# Mutating a minibinder against a Xanthomonadaceae GrpB family protein

The target was a GrpB family protein from Xanthomonadaceae.

Target sequence: MLVPYSPTWPLIFQDLCQELLPAFTGVPIEILHIGSTAVPGLAAKPVIDLLLGAPTLTTIEARIADLVQLDYTYRPHYEAAIPQRRYFVKDIAGDLRIHLHGVEHGGRLWREHLRFRDLLRADDARRCEYEALKRRLAITHAGDKTAYTLAKGAYIRSLLSAMEE

Starting binder: MKRDFDLKILEVSQKNGLEIKFQASNDGGSIILYPVKATAENVDEQISEHIDFIKKIMTEKNYEKFKKILLKIKNDFLKSQ

This is the structural model for those sequences.
Amino acid sequence: MLVPYSPTWPLIFQDLCQELLPAFTGVPIEILHIGSTAVPGLAAKPVIDLLLGAPTLTTIEARIADLVQLDYTYRPHYEAAIPQRRYFVKDIAGDLRIHLHGVEHGGRLWREHLRFRDLLRADDARRCEYEALKRRLAITHAGDKTAYTLAKGAYIRSLLSAMEE
Amino acid sequence: MKRDFDLKILEVSQKNGLEIKFQASNDGGSIILYPVKATAENVDEQISEHIDFIKKIMTEKNYEKFKKILLKIKNDFLKSQ
């Protein structure tokens, strides 16, 4: 269910980054707030998407046990389709859900997520278009989460391809 | 795609090796970098790795400022050993 944008979402993101620090001591990382909750004014499901960029995927793999100790659940089955990502989920109070996307810093997934977020932040018309799309897809694909996700992905890829220089 | 960050050193401790806790963020990004726990034996490597990492991320002016801070913290730690 889409809810109005909450200005607390960036604050929760900051708290989550601080909680992740013990798992990555001694290794440089960058964490970005991505996804719909990272775009002011955009209605979204209450899901905080973290994009964690590390020097290599091996860096992330070496810290899976530490992330599990922080109550993240590792989801390796997505790697067949997305071998460049290590994916984790966590539920917290208030029905807030956390998605942690571990990727190589500066790789294609890193750049695509960053660029998409920034495009929506910079362009109110694109933000409104994306919100309208999500509402239509939620109706069209009610009960079919896979179809909903595929249709969103197609829009994102089309937008990023159109902006290629 | 290099960006300007506001750099904040939150904590530097030399009690059990070198520990640096910092926050780097920008107005539009809410991006946080958290780095260092090192010993005298590996501090050169760890600081160099962090310097190389921020070079890819920050504008040249921003990078040079932060590099200078990290190198000073490293050198102060090594002198105290």

All structures here were modeled, so every effect on binding should be read as a prediction rather than a measurement.

## 1. F5L

Binder Phe5, in a loop, only grazed target Glu30. With F5L introduced, the predicted verdict for binding was impairment. Leu5 made no lasting contact with the target, although binder Ser30 gained a hydrogen bond to target Arg117. The aromatic ring may have offered reach that leucine lacked. The starting design remained the current lead.

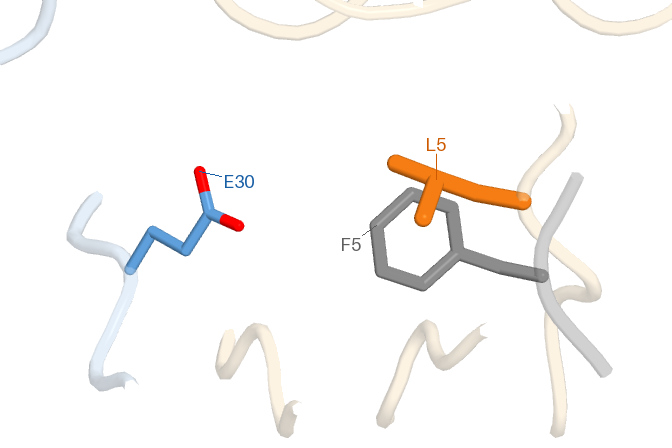
F5L beside target Glu30, with the old side chain gray, the new one orange and target residues blue. These views use one predicted model apiece and draw its polar contacts as dashes; only those that persist from model to model count as bonds in the text.

## 2. Y34F

Tyr34, on the binder's third strand, lightly touched target Val27 and Ile29. Given Y34F, the model expected improved binding. Phe34 packed against target Pro28, and binder His50 picked up target Val27. Removing the hydroxyl probably let the ring settle more comfortably against this nonpolar stretch. The mutant became the current lead.

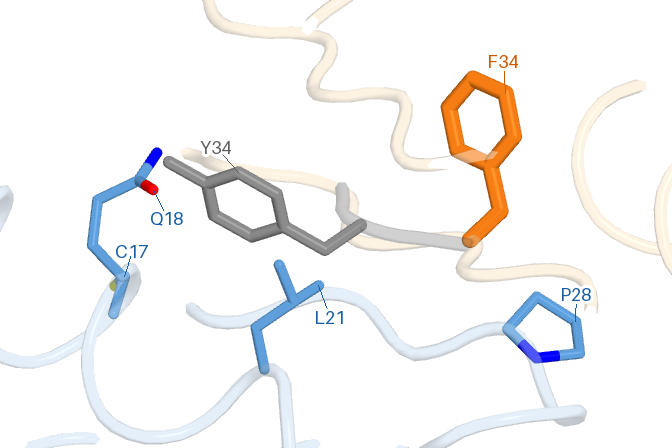
Y34F with target Cys17, Gln18, Leu21 and Pro28.

## 3. F5K

This mutation put a positive charge in place of binder Phe5, which brushed target Glu30. In the model, F5K appeared to leave the binder far worse at binding the target. Lys5 formed a salt bridge with that glutamate, but the pose shifted. Despite some new contacts, binder Gln23, Gly28 and Gly29 lost hydrogen bonds to target Gln18, Arg117 and His33, respectively. The charge pair seemed poor compensation, and the lead kept Phe5.

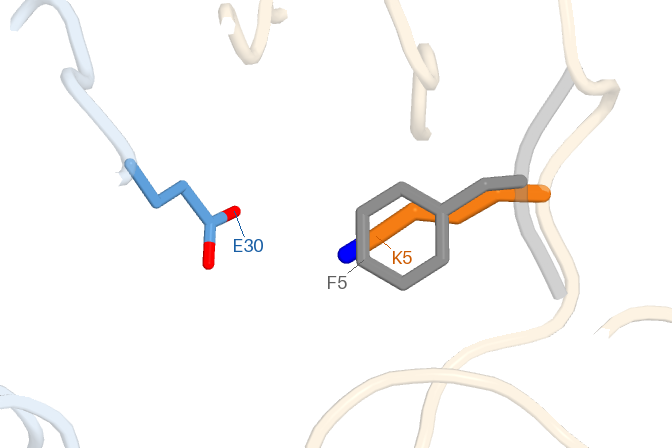
F5K near target Glu30, with the old binder laid onto the new pose.

## 4. G28V

Gly28, in the loop before the binder's third strand, hydrogen-bonded through its backbone to target Arg117 and Arg121. The G28V mutant was classified as strongly affinity-reducing in the prediction. Val28 retained only the Arg121 bond. Binder Gly29 lost its backbone pairing with target His33, and binder Ile57 left target Glu30. Valine's branched side chain may have favored an unsuitable loop shape. It was not kept.

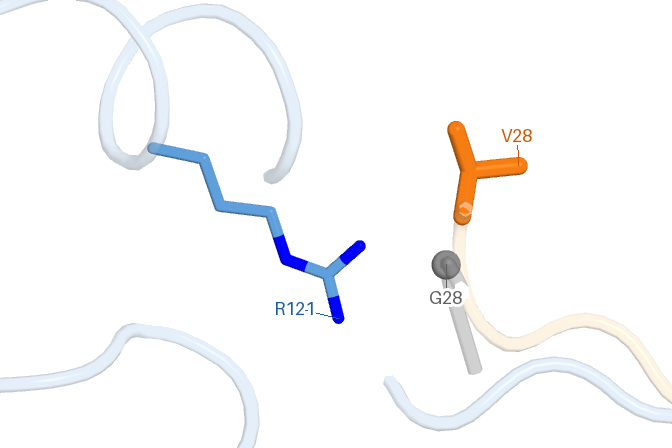
G28V with target Arg121.

## 5. L33Y

Leu33, on the binder's third strand, packed against target Leu21 and Ile29 and paired with the latter's backbone. I'd call L33Y a predicted loser for binding the target. Tyr33 preserved the backbone bond, but its side chain now lay against target Cys17, Gln18 and Leu21. Binder helix residues Gln46, His50 and Ile57 also lost contacts. The rigid ring was probably too bulky to sit where leucine had, and the lead stayed unchanged.

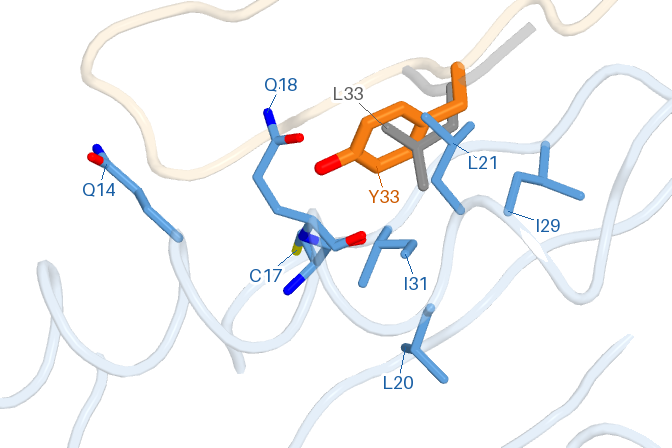
L33Y among target Cys17, Gln18, Leu21, Ile29 and Ile31.

## 6. S30N/F34E

Both positions lay on the binder's third strand, where Ser30 hydrogen-bonded to target Glu30 and Phe34 rested on target Pro28. For S30N/F34E, predicted binding was far lower. No reliable pose emerged, so new contacts could not be assigned. Putting a charge against a nonpolar surface was a plausible cause, but asparagine could also have disturbed the strand. Neither mutation was retained.

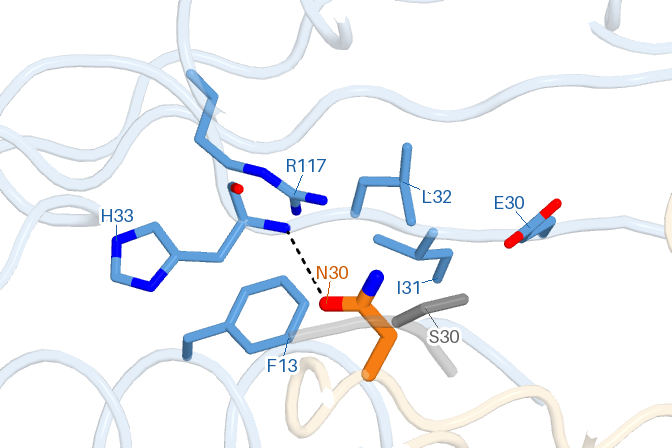
S30N with target Glu30, Ile31, Leu32, His33 and Arg117.

## 7. I9K/G28P

Ile9, on the binder's first strand, had no persistent target contact, while the backbone of binder Gly28 bonded to target Arg117 and Arg121. With I9K/G28P introduced, the computed verdict for binding was improvement.

Lys9 hydrogen-bonded to target Gln18, and binder Pro28 just brushed target Phe13 and Gln14. The arginines found other partners: binder Asp27 formed salt bridges with both, and the backbone of binder Gly29 bonded to Arg117. Binder Gln46 and Ile57 lost packing. Proline may have held the loop in a shape that presented the aspartate, though neither mutation could be credited alone. Both entered the current lead.

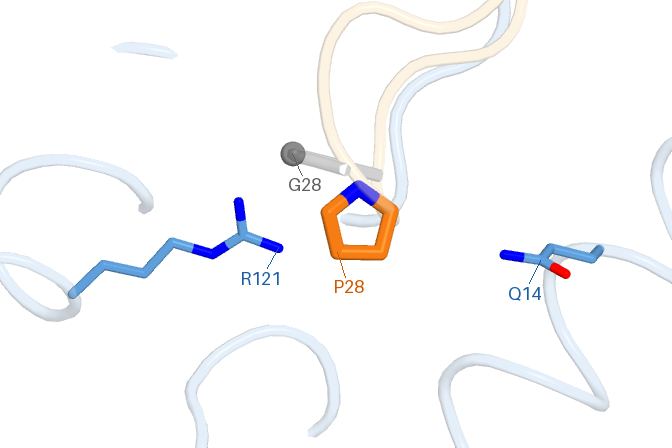
G28P with target Gln14 and Arg121.

## 8. I32S

Ile32, in the middle of the binder's third strand, packed against target Glu30. Given I32S, the model expected diminished binding. Ser32 only skimmed target Ile29 and Glu30, while binder Lys9 lost target Gln18 and binder Pro35 lost target Phe24. Isoleucine favors strands and can cover the aliphatic part of a glutamate, so serine probably sacrificed both support and packing. The lead kept Ile32.

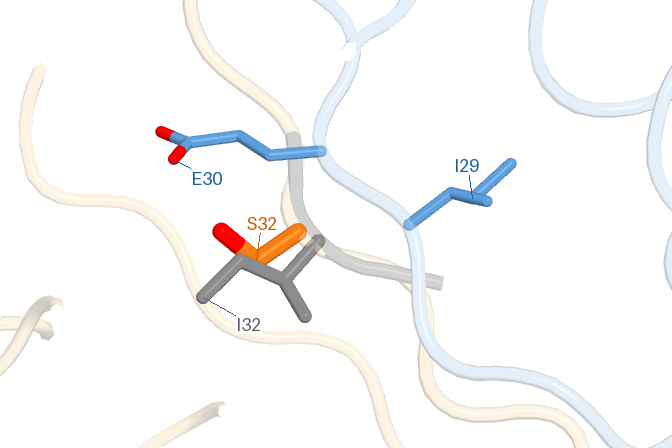
I32S with target Ile29 and Glu30.

## 9. K37Y/F53Y

Lys37, on the binder's third strand, leaned on target Thr25. Phe53, on the binder's first helix, contacted target Pro28, Ile29, Glu30 and His105. In this model, K37Y/F53Y appeared to make binding much worse. The mutant had no trustworthy pose, leaving the loss unexplained by contacts and the blame unassigned between the tyrosines. It was dropped.

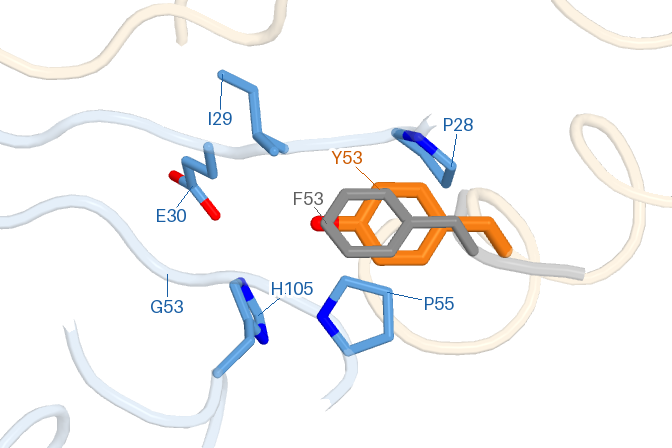
F53Y with target Pro28, Ile29, Glu30 and His105.

## 10. Q23R

Gln23, on the binder's second strand, hydrogen-bonded to target Gln18. The prediction classified Q23R as strongly affinity-reducing. Arg23 kept that bond and added one to the backbone of target Gln14. However, binder Lys9 lost Gln18, and binder Pro35 and Phe53 lost target Phe24 and Glu30, respectively, although the binder helix gained other contacts. Arginine may have crowded or repelled Lys9, but the contacts did not fully explain so large a drop. Gln23 stayed.

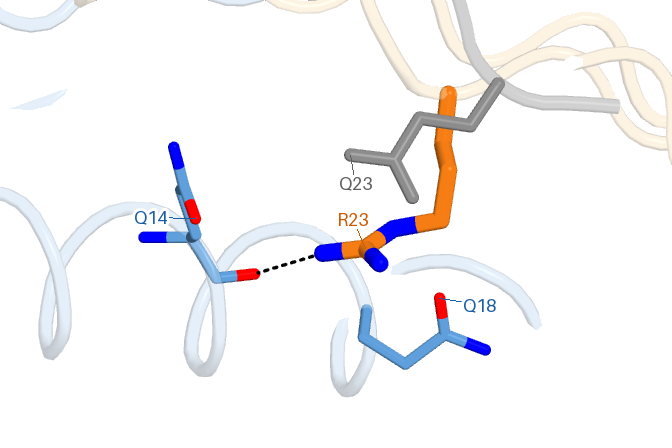
Q23R with target Gln14 and Gln18.

## 11. K9M/G29N

Binder Lys9 hydrogen-bonded to target Gln18, and binder Gly29, in the loop, made backbone bonds to target His33 and Arg117. I'd call K9M/G29N a loser for predicted binding. Met9 merely grazed target Gln18 and Leu21. Asn29 kept the backbone bonds and added packing and hydrogen bonds with target His33 and Arg121, but binder Asp27 lost its salt bridge to Arg117. The lost polar interactions may have outweighed the additions, with either mutation potentially responsible. Neither was carried forward.

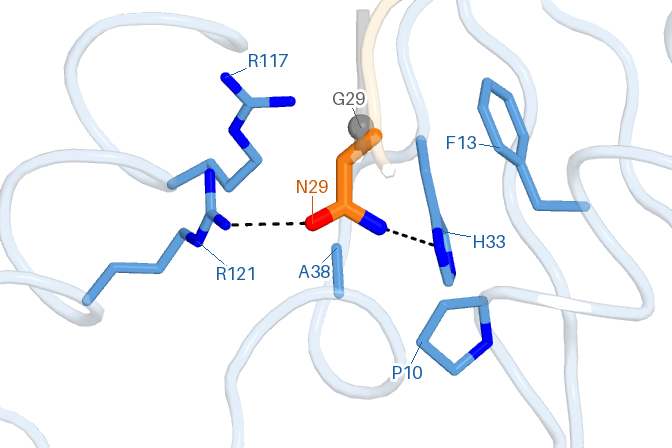
G29N with target Phe13, His33, Arg117 and Arg121.

## 12. L33M

In the current lead, binder Leu33 sat against target Cys17, Leu21 and Ile29 and paired with the Ile29 backbone. For L33M, computed binding held about steady. Met33 reproduced these contacts, although binder Ile31 lost target Gln14. Together with L33Y, this suggested that the site accepted a flexible aliphatic chain more readily than a large ring. The lead retained leucine.

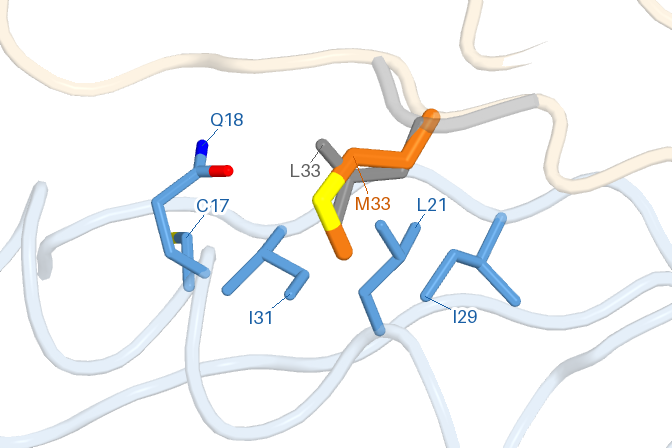
L33M among target Cys17, Gln18, Leu21, Ile29 and Ile31.

## 13. P28K/F53Y

Binder Pro28 lightly touched target Phe13 and Gln14, while binder Phe53 covered target Pro28, Ile29, Glu30 and His105. With P28K/F53Y introduced, the predicted verdict was severe impairment. The model found no dependable pose. Lysine could have loosened the loop and brought positive charge near the target's arginines, but F53Y had also been present in K37Y/F53Y, so the cause remained ambiguous. The lead was unchanged.

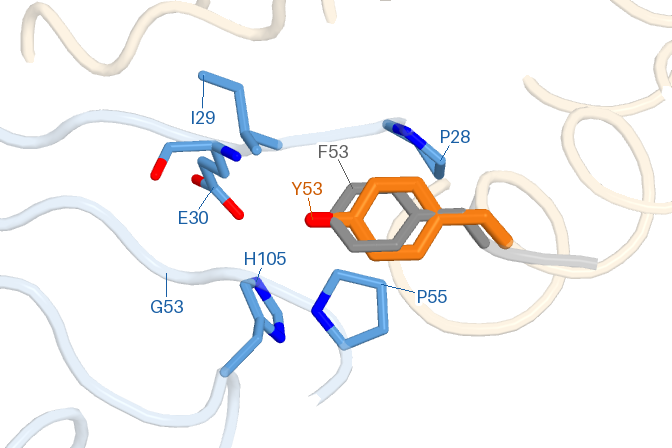
F53Y, from the P28K/F53Y mutant, with target Pro28, Ile29, Glu30 and His105.

## 14. F53Y

Here the only change was a hydroxyl added to binder Phe53, the helix residue lying across target Pro28, Ile29, Glu30 and His105. Given F53Y alone, the model expected greatly diminished binding. Tyr53 kept target Pro28 and His105 but lost Ile29 and Glu30, the latter now contacted by binder Phe5. The hydroxyl probably could not fit without displacing the ring. This mutation could account for the poor showing of both double mutants containing it, without clearing K37Y or P28K. Phe53 stayed.

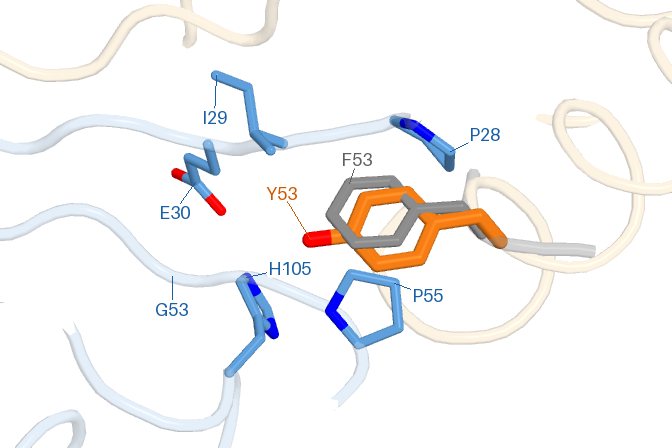
F53Y alone, with target Pro28, Ile29, Glu30, Pro55 and His105.

## 15. P35H

Pro35, on the binder's third strand, packed against target Leu21, Phe24 and Thr25 and made a backbone bond with target Gly26. In this model, P35H appeared to leave the binder far better at binding the target.

His35 gave up Phe24, kept the other contacts and added a hydrogen bond to Thr25. Binder His50 moved from target Val27 to Gly26, and binder Phe53 gained target Pro55. Histidine probably suited this spot by combining packing with hydrogen bonding, and removing proline may have relaxed the strand. The gain came even though binder Asp27 approached the like-charged target Asp118 and binder Ile31 lost target Gln14. This mutant became the current lead.

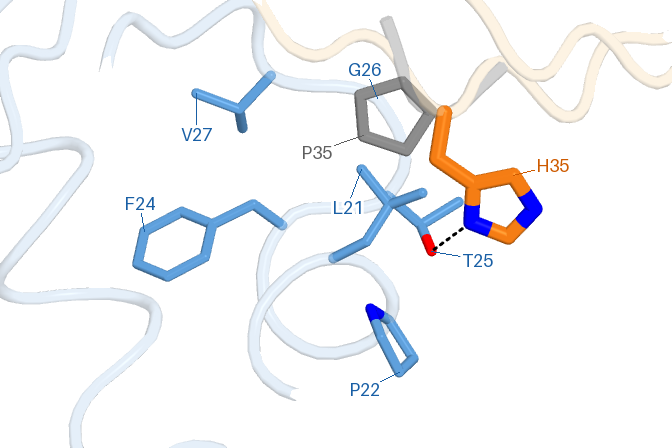
P35H with target Leu21, Phe24, Thr25 and Gly26.

## 16. R3Y

Arg3, in the binder's N-terminal loop, formed a salt bridge with target Glu30. The R3Y mutant was classified as strongly affinity-reducing by the model. Tyr3 only brushed target Leu114. Binder Leu33 and Phe53 lost target Ile31 and Pro55, respectively, while binder Lys21 and Ile31 gained packing. Losing the charge pair was the likeliest cause, since a neutral ring could not replace it. The lead kept Arg3.

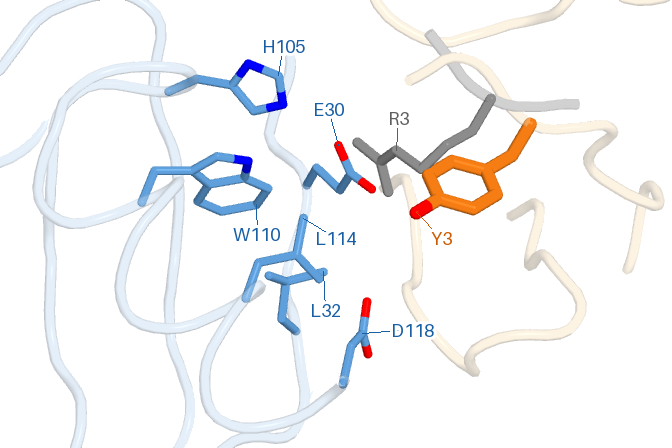
R3Y with target Glu30, Leu32, Trp110 and Leu114.

## The best design and what the target favors

The best design carried I9K/G28P/Y34F/P35H. It had a confidently modeled interface and far better predicted binding than the start.

Final binder: MKRDFDLKKLEVSQKNGLEIKFQASNDPGSIILFHVKATAENVDEQISEHIDFIKKIMTEKNYEKFKKILLKIKNDFLKSQ

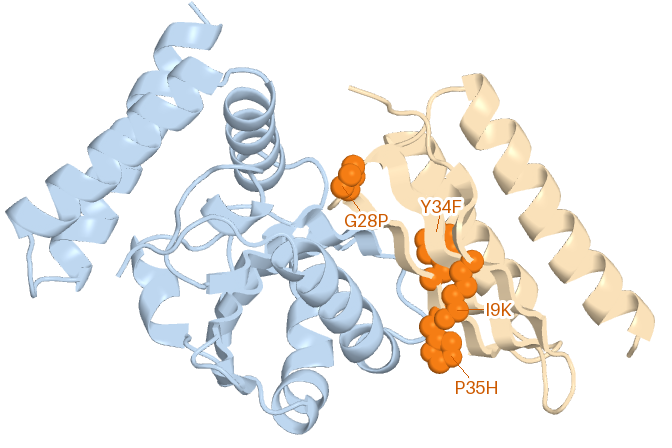
The final complex, with the target pale blue, the binder pale orange and side chains that differ from the start as orange spheres.

The predictions favor a binder that pairs its backbone with the target's exposed strand and adjoining loop: binder Gly29, Ile31, Leu33 and His35 bonded to target His33, Ile31, Ile29 and Gly26, respectively. Along this stretch they favor leucine or methionine at binder position 33, facing target Cys17 and Leu21, and histidine at 35, against target Thr25. Around target Pro28, they prefer phenylalanine to tyrosine at both 34 and 53.

Target Glu30 is best met by binder Arg3 for charge, with Phe5 and Ile32 for packing and Ser30 for a hydrogen bond. Target Arg117 and Arg121 pair with binder Asp27, and target Gln18 with binder Gln23. Binder Lys9 and Pro28 were favored only as a pair, and Lys9 was not among the final contacts.

The predictions argue against tyrosine at binder positions 3, 33 and 53, leucine or lysine at 5, arginine at 23, valine at 28 and serine at 32. They also caution against judging a mutation by its own new salt bridge or hydrogen bond, since such gains can come with losses elsewhere in the interface.